Interviewer: What surface of the target does the binder cover?

Designer: A patch of strands and adjoining loops on a bacterial cupin domain-containing protein. The structures and binding effects discussed here are all predictions, and none is measured.

Interviewer: The binder is an antibody Fv, numbered sequentially along each chain.

The target is: MKTAAAQMNVSAAHACHGGTGSLVCREVHGDYTRPEAGIKFVHDDVLPPGASIGEHRHDGDEEFYYILEGSGEMTLDDETVAVQAGDFCFTRSGHRHSLRNTGTLPLRLLVVCAKN

The starting design is: VH: QVQLQQSDAELVKPGASVKISCKASGYTFRFNQIHWVKQKPEQGLEWIGYIDLDDGQTKYNEKFKGKATLTADKSSSTAYMQLNSLTSEDSAVYFCKMSAITYWGQGTTLTVSS VL: DIVMTQSQKFMSTSLGNRVSVTCKASQNVAAFIAWFQQKPGQSPKTLIYSTSARASGVPDRFTGSGSGTDFTLTINNVQSEDLAEYFCQQYLDPPLTFGGGTKLEIK

Predicted complex (target, then binder):
């Protein structure tokens, strides 16, 4: 199956997971009508400067962020780490994470969530 | 696909309240924020606020705090906007929209008349 | 609040021409600008988001451009069905705000 970029759903979400500002989400893949699917969704997301994805816990799934452009600050449970383009951050079920764009340019990431 | 179906036009008296509905269907989005927008002739568009259908969180334009109350029923994928203490200034077309940027409902005309 | 200004309330053109609708933000909104088309008696329809990305089903004669605070919707080869009002909107931060609109008339 191929999904053309022009056919992907695009949305904007304010205060994603209780964060700040806006997130622009391009839904690369997601079939929410198939709860048995292993890969729940794939997003190409953009956070403007100062925006964040709020801290949240994964349960029954796991998720990674692959940083495509820009830089930011991520929490992984109780640790805060800097991230930049090319970095990979993986959060397993039972763990928490957040992401904030601390830079002056858009922070773009690939997000993949998989059921476990 | 995504469809936002709003409730029918309303004709109400000053001082009353009205509740406008917006039912989302056919959507498969990760993020389900329903925004509300007011349009009066010759006055353009004003953002009222949003409600997240998944967790009930709301954000209001300060100008509409106390005037508008946003609620949702997750099981029916329906958002509601209640407008209180109606005056002729509340006569407008009200739109719901999915997310900040993409899908618009058909609009609900509210007429406040004595 | 971020103020969105469309300085031209009315524009008139002929079929086949190119028109540009402008929008200015009171502060940097990065790329978080959308453009909507509203035909008489209808709800708005999204044309452009993220400054230049066309929404699904929008003809390629509609293009968006700009950066920071200055943004433009360009309609090439204007068609009779382009008779509408055009709005910009910033969606960087609440309150989300719209431009005052530009009505396009076709001679």
């Amino acid at each position: 199956m191929k999904t053309a970029a022009a056919q992907m759903n695009v949305s904007a979400a304010h205060a994603c997971h209780g964060g700040t500002g806006s997130l622009v989400c391009r839904e690369v893949h997601g079939d929410y009508t198939r709860p048995e699917a292993g890969i729940k969704f794939v997003h190409d997301d953009v956070l403007p400067p100062g925006a964040s994805i709020g801290e949240h816990r994964h349960d029954g799934d796991e998720e990674f962020y692959y940083i495509l452009e820009g830089s930011g600050e991520m929490t992984l449970d109780d640790e805060t780490v800097a991230v930049q383009a090319g970095d990979f951050c993986f959060t397993r079920s039972g763990h928490r994470h957040s992401l904030r764009n601390t830079g002056t340019l858009p922070l773009r990431l690939l997000v993949v969530c998989a059921k476990n | 696909q995504v469809q936002l179906q709003q409730s029918d036009a309303e004709l109400v008296k000053p001082g009353a309240s009205v509740k406008i509905s917006c039912k989302a269907s056919g959507y498969t989005f990760r993020f389900n924020q329903i925004h509300w927008v007011k349009q009066k002739p010759e006055q353009g568009l004003e953002w009222i606020g949003y409600i997240d259908l998944d967790d009930g969180q709301t954000k209001y334009n300060e100008k509409f705090k106390g005037k508008a109350t946003l609620t949702a029923d997750k099981s029916s994928s329906t958002a509601y906007m209640q407008l209180n203490s109606l005056t002729s200034e509340d006569s407008a077309v009200y739109f719901c929209k999915m997310s900040a940027i993409t899908y618009w409902g058909q609009g609900t005309t509210l007429t406040v008349s004595s | 609040d971020i103020v969105m200004t469309q300085s031209q309330k009315f524009m008139s053109t002929s079929l086949g021409n190119r028109v540009s609708v402008t929008c200015k933000a009171s502060q940097n909104v990065a790329a978080f600008i959308a453009w909507f088309q509203q035909k008489p008696g209808q709800s708005p329809k999204t044309l452009i988001y993220s400054t230049s990305a066309r929404a699904s089903g929008v003809p390629d004669r509609f293009t968006g451009s700009g950066s920071g605070t200055d943004f433009t919707l360009t309609i090439n080869n204007v068609q009779s069905e382009d008779l509408a009002e055009y709005f910009c909107q910033q969606y960087l931060d609440p309150p989300l705000t719209f431009g005052g609109g530009t009505k396009l008339e076709i001679k």

What does light Tyr49Thr do?

Designer: Light Tyr49, a framework residue, rests against target Val10. The variant is predicted to bind far worse, and it has no reliable pose. Threonine is probably too short to cover the valine as the ring does.

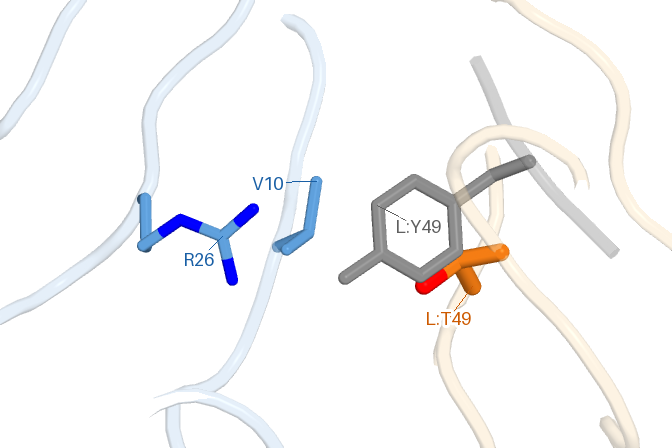
Light Tyr49Thr near target Val10 and Arg26, with the old side chain gray, the new one orange and target residues blue. The close-ups each come from a single predicted structure, whose polar contacts are dashed; only those that persist from model to model count as bonds in the text.

Interviewer: And heavy Phe29Gly with light Ser56Gly and light Pro94Arg?

Designer: Heavy Phe29 contacts target Asn9, light Ser56 grazes target Ala6 and Gln7, and light Pro94 meets target His14. Together the edits are predicted to bind far worse. With no dependable pose and three changes at once, the cause stays open.

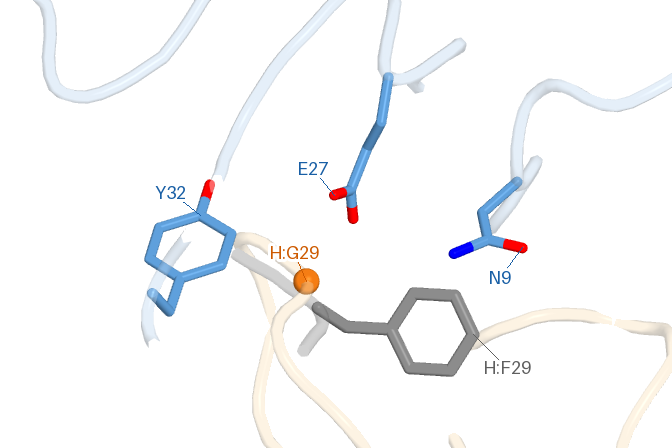
Heavy Phe29Gly, laid onto the earlier pose, near target Asn9, Glu27 and Tyr32.

Interviewer: What about light Tyr91Asn?

Designer: This CDR-L3 tyrosine lies against target Ala12 and Val24, and its backbone hydrogen-bonds to target Ser22. Predicted binding is worse, and the pose is uncertain. A small polar amide likely makes a poor cover for those nonpolar side chains.

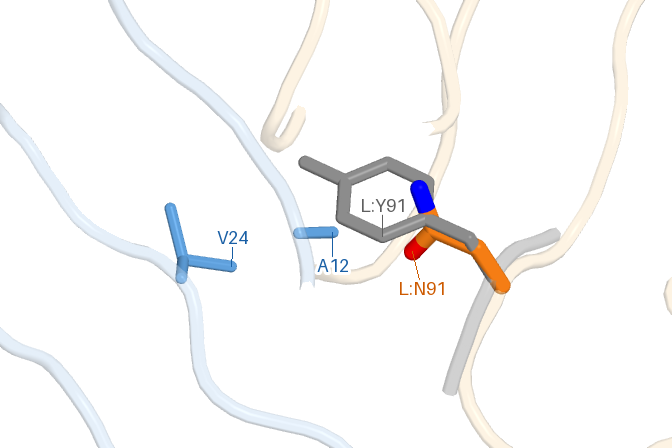
Light Tyr91Asn, laid onto the earlier pose, near target Ala12 and Val24.

Interviewer: Suppose heavy Thr28Ile, light Phe32Tyr and light Tyr91Lys come together.

Designer: Heavy Thr28 touches target Tyr32, light Phe32 covers target Ser22, Val24, Val46 and Pro48, and light Tyr91 sits as before. This set is predicted to bind far worse, without a trustworthy pose. Bringing a charge and a hydroxyl to a mostly nonpolar patch may be costly, but no edit is isolated.

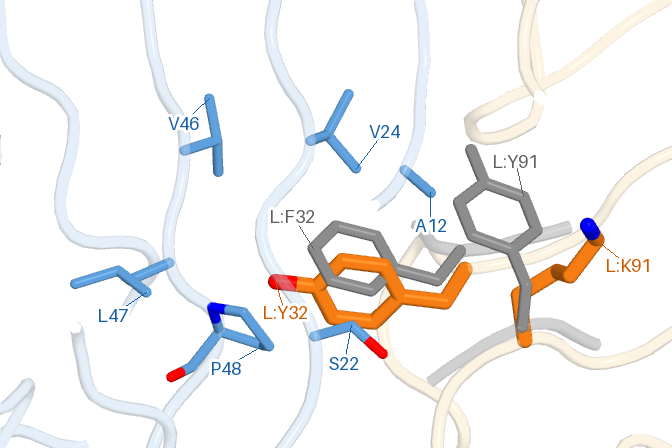
Light Phe32Tyr and Tyr91Lys, laid onto the earlier pose, near target Ala12, Val24, Val46 and Pro48.

Interviewer: And heavy Gln33Ser with light Phe32Tyr and light Tyr91Val?

Designer: Heavy Gln33 contacts target Ala13 and hydrogen-bonds to the backbone of target His14, while the light rings share target Val24. The prediction is far worse binding, again with no settled pose. Serine and valine may both lack reach, though blame cannot be divided.

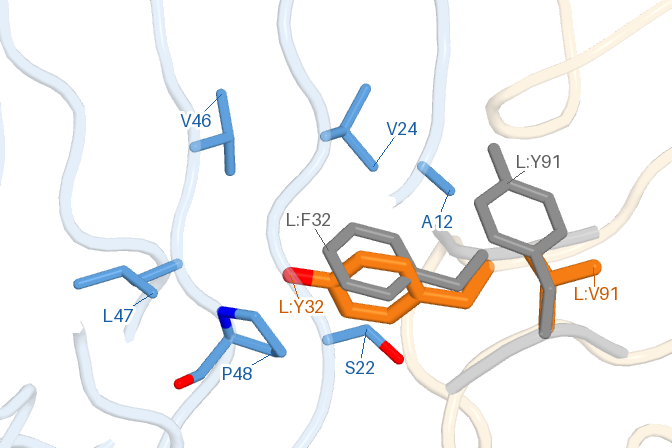
Light Phe32Tyr and Tyr91Val, laid onto the earlier pose, near target Ala12, Val24, Val46 and Pro48.

Interviewer: What happens with light Ala30Trp?

Designer: This CDR-L1 alanine makes no lasting contact with the target. The variant is predicted to bind far better and becomes the template, the design that further edits build on. Tryptophan lies against target Pro49 and Thr104. Its broad ring probably buries loop surface that alanine cannot reach, and prolines stack well against aromatics.

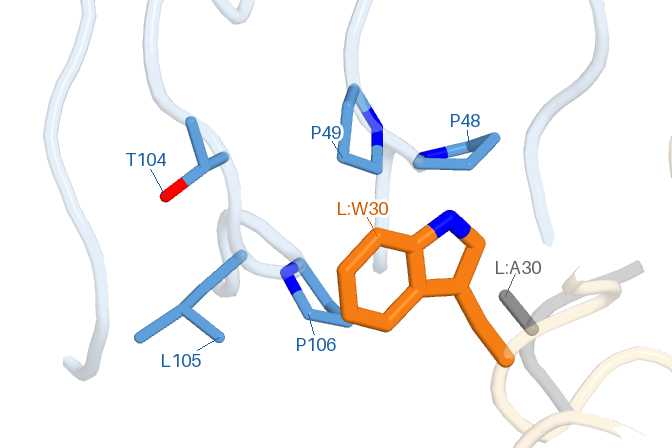
Light Ala30Trp near target Pro48, Pro49, Thr104, Leu105 and Pro106.

Interviewer: On that template, what does heavy Phe29Arg do?

Designer: The CDR-H1 phenylalanine leans on target Asn9. With arginine, the design is predicted to bind far worse. The new side chain meets target Glu27 without a salt bridge, and CDR-H3 loses backbone hydrogen bonds to target Ser11 and Ala12. A charge here may unsettle how the heavy chain sits.

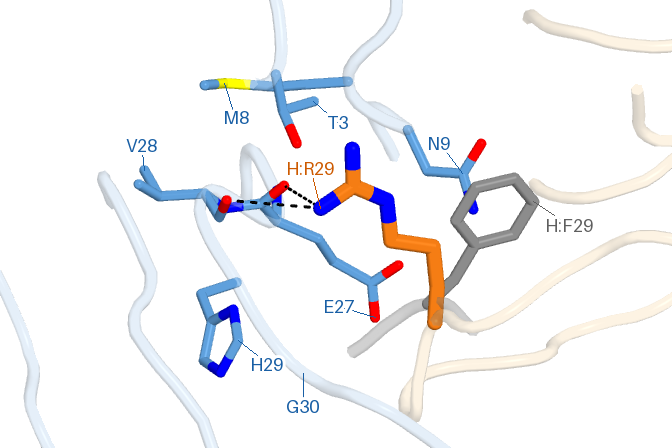
Heavy Phe29Arg, with the old binder laid onto the new pose, near target Asn9 and Glu27.

Interviewer: And its neighbor, heavy Arg30Ile?

Designer: Arginine hydrogen-bonds to target His17 and, through its own backbone, to target Glu27, and also contacts target Tyr32 and His43. Far worse binding is predicted. Isoleucine touches target Tyr32, Phe41 and His43, but both hydrogen bonds vanish, as do those same CDR-H3 bonds. Nonpolar contact apparently cannot replace a long hydrogen-bond donor.

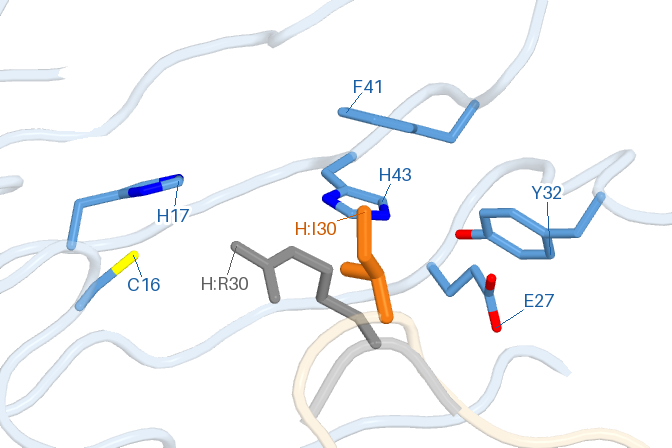
Heavy Arg30Ile near target His17, Glu27, Tyr32, Phe41 and His43.

Interviewer: How about heavy Ser99Asp, light Tyr91Phe and light Pro94Ile?

Designer: Heavy Ser99 shares a backbone hydrogen bond with target Ala12, light Tyr91 covers target Ala12 and Val24, and light Pro94 touches target His14. The trio is predicted to bind better and becomes the template. Aspartate contacts target Ser11, while phenylalanine and isoleucine keep their predecessors' partners. Heavy Arg30 trades its bond to target His17 for one to His43 and a salt bridge with Asp45. That may help, but no single edit can take credit.

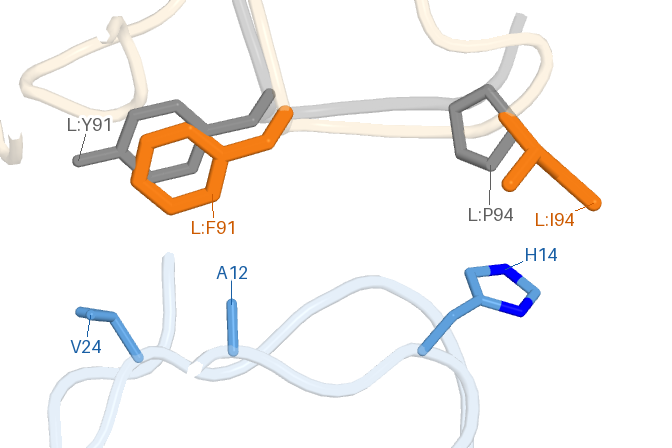
Light Tyr91Phe and Pro94Ile near target Ala12, His14 and Val24.

Interviewer: What does heavy Phe31Tyr change?

Designer: The ring nestles among target Ser11, Ala12, Ala13, Cys16, Leu23 and Cys25. It is predicted to bind about the same, so the template stays. Tyrosine keeps most of those contacts, although heavy Arg30 loses its salt bridge. The ring seems to do the work, with the hydroxyl adding nothing overall.

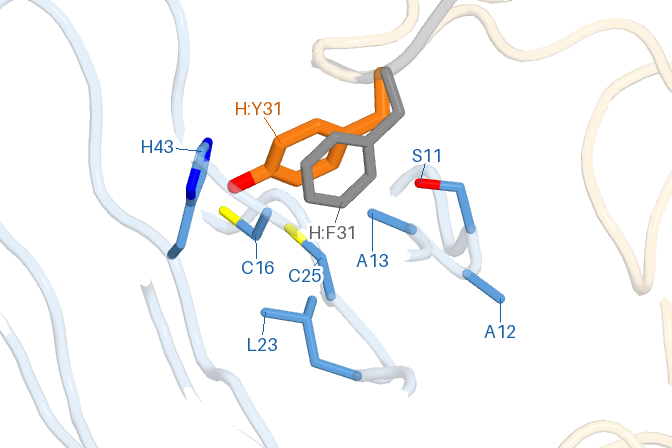
Heavy Phe31Tyr near target Ala13, Cys16, Leu23 and Cys25.

Interviewer: Take heavy Phe29Leu, heavy Tyr50Glu and light Ser56Tyr together.

Designer: Heavy Phe29 meets target Asn9, heavy Tyr50 rests on and hydrogen-bonds to target His14, and light Ser56 brushes target Ala6 and Gln7. This combination is predicted to bind far worse. Leucine keeps target Asn9 and the new tyrosine reaches target Gln7, but glutamate has no stable contact, and heavy Gln33 lets go of target Ala13 and His14. The weakened hold on that histidine is a plausible cause.

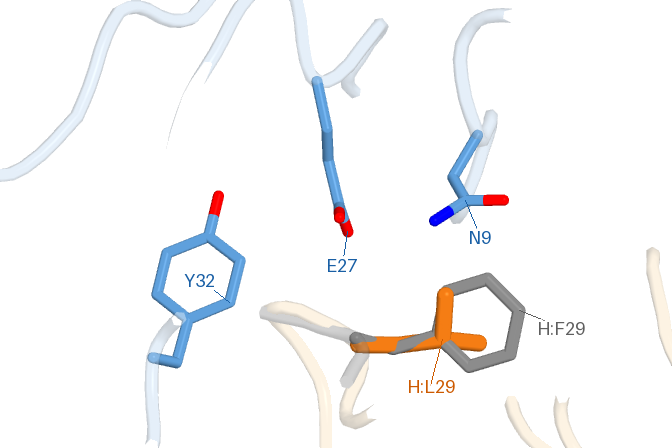
Heavy Phe29Leu near target Asn9, Glu27 and Tyr32.

Interviewer: What about heavy Tyr50Ile?

Designer: This replaces the CDR-H2 ring that holds target His14. The design is predicted to bind worse. Isoleucine only skims the histidine, presumably because it has neither a flat face nor a hydroxyl.

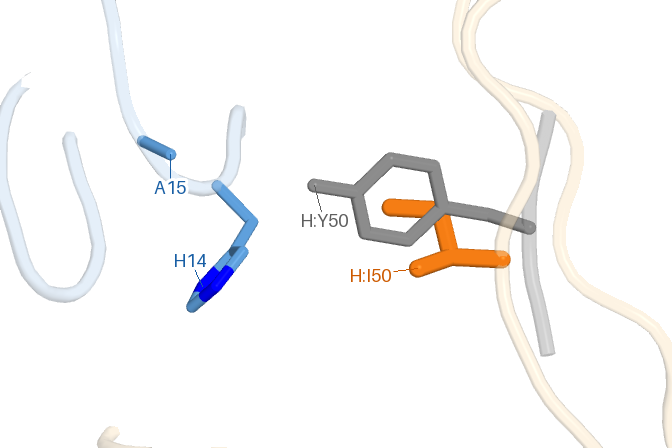
Heavy Tyr50Ile near target His14 and Ala15.

Interviewer: And heavy Tyr50Glu alone?

Designer: It removes the same partner of target His14, and predicted binding is far worse. Glutamate scarcely meets the histidine, and heavy Phe31 loses target Cys16 and Leu23. A polar group evidently cannot stand in for the ring. This edit could by itself account for the drop in the trial that combines it with two others.

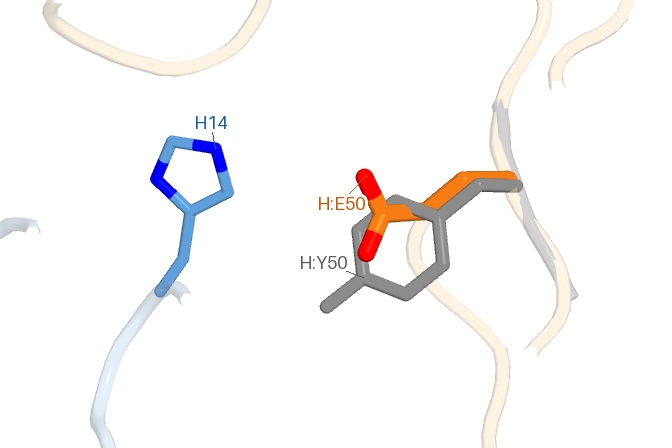
Heavy Tyr50Glu, with the old binder laid onto the new pose, near target His14.

Interviewer: What does heavy Ala100Met do?

Designer: This CDR-H3 alanine only grazes target Ala12. The variant is predicted to bind better and becomes the template. Methionine contacts target Ala12, Ala13, His14 and Ser22, and forms a backbone hydrogen bond with that Ala12. Its flexible chain probably fills spare room, outweighing some contact lost by light Trp30.

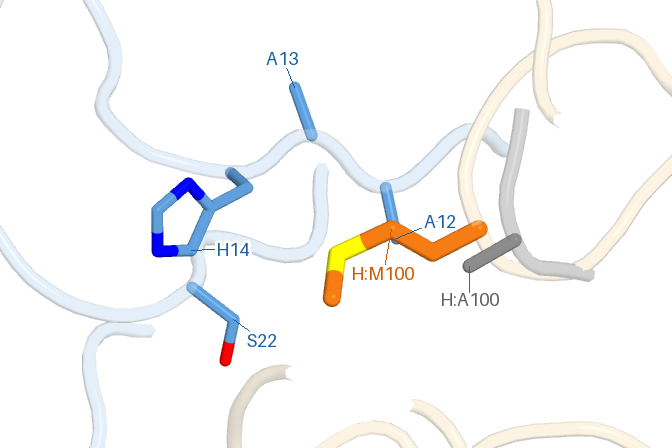
Heavy Ala100Met near target Ala12, Ala13, His14 and Ser22.

Interviewer: And heavy Tyr27Phe?

Designer: Tyrosine touches target Asn9 and hydrogen-bonds to it and to target Glu27. Predicted binding is essentially unchanged, and the template stays. Phenylalanine keeps no steady contact, so those bonds may be worth little, perhaps because water can replace them.

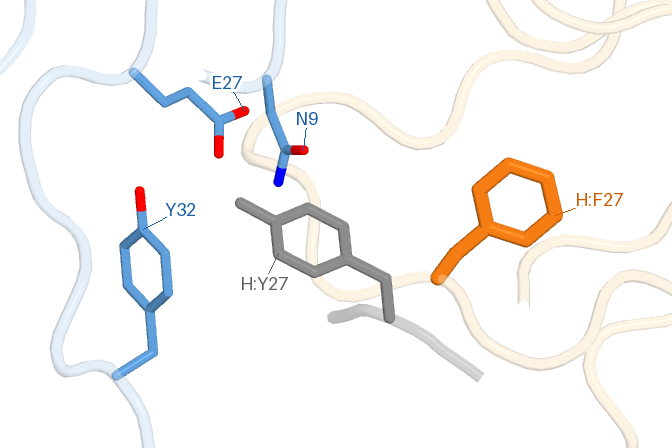
Heavy Tyr27Phe near target Asn9, Glu27 and Tyr32.

Interviewer: What about heavy Phe29Leu alone?

Designer: In this template, the phenylalanine just brushes target Tyr32. Leucine is predicted to bind about equally and is not carried forward. It contacts target Asn9. Set beside the arginine trial, this suggests that nonpolar bulk matters more here than a ring.

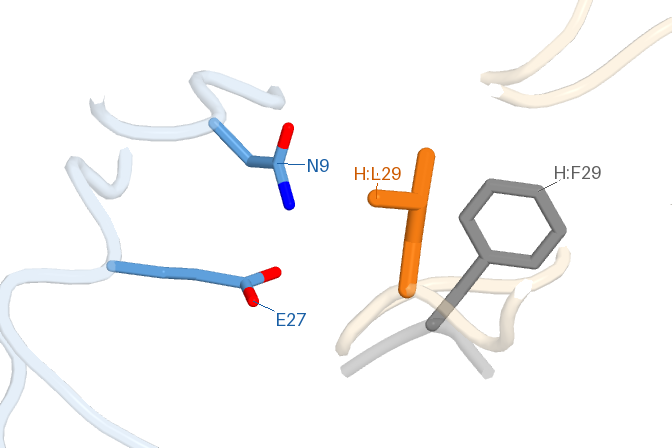
Heavy Phe29Leu near target Asn9 and Glu27.

Interviewer: Which design is best overall?

Designer: The one carrying light Ala30Trp, Tyr91Phe and Pro94Ile with heavy Ser99Asp and Ala100Met. It is predicted to bind far better than the start, with a confidently modelled interface.

Its sequence is: VH: QVQLQQSDAELVKPGASVKISCKASGYTFRFNQIHWVKQKPEQGLEWIGYIDLDDGQTKYNEKFKGKATLTADKSSSTAYMQLNSLTSEDSAVYFCKMDMITYWGQGTTLTVSS VL: DIVMTQSQKFMSTSLGNRVSVTCKASQNVWAFIAWFQQKPGQSPKTLIYSTSARASGVPDRFTGSGSGTDFTLTINNVQSEDLAEYFCQQFLDIPLTFGGGTKLEIK

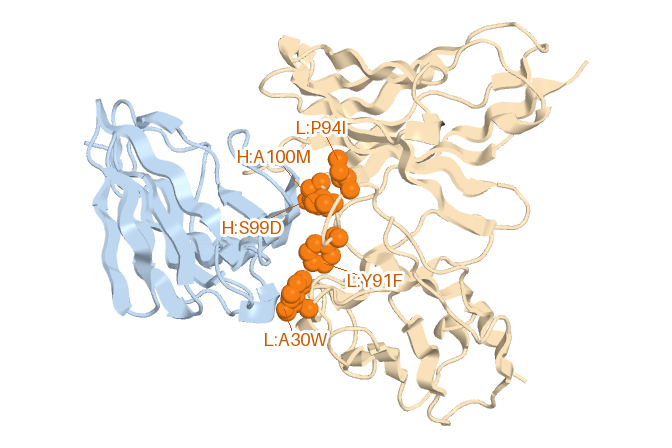
The whole final complex, with the target pale blue, the binder pale orange and side chains that differ from the start as orange spheres.

Interviewer: So what does this target want from a binder?

Designer: The predictions favor broad cover of the strand from target Val10 to His14. That means tyrosine at light 49 over Val10, an aromatic at light 91 over Ala12 and Val24, methionine at heavy 100 along the strand, and tyrosine at heavy 50 on His14. On the flanks, they favor tryptophan at light 30 against target Pro49, a ring at heavy 31 by target Cys16 and Leu23, and arginine at heavy 30 near target His43 and Asp45. Light Phe32 and heavy Gln33 also sit in the interface, but are never changed alone.

Hydroxyls at heavy 27 and 31 appear optional. The predictions argue against charge at heavy 29 or 50, isoleucine at heavy 30, and smaller side chains in place of the rings over target Val10, His14 and Val24.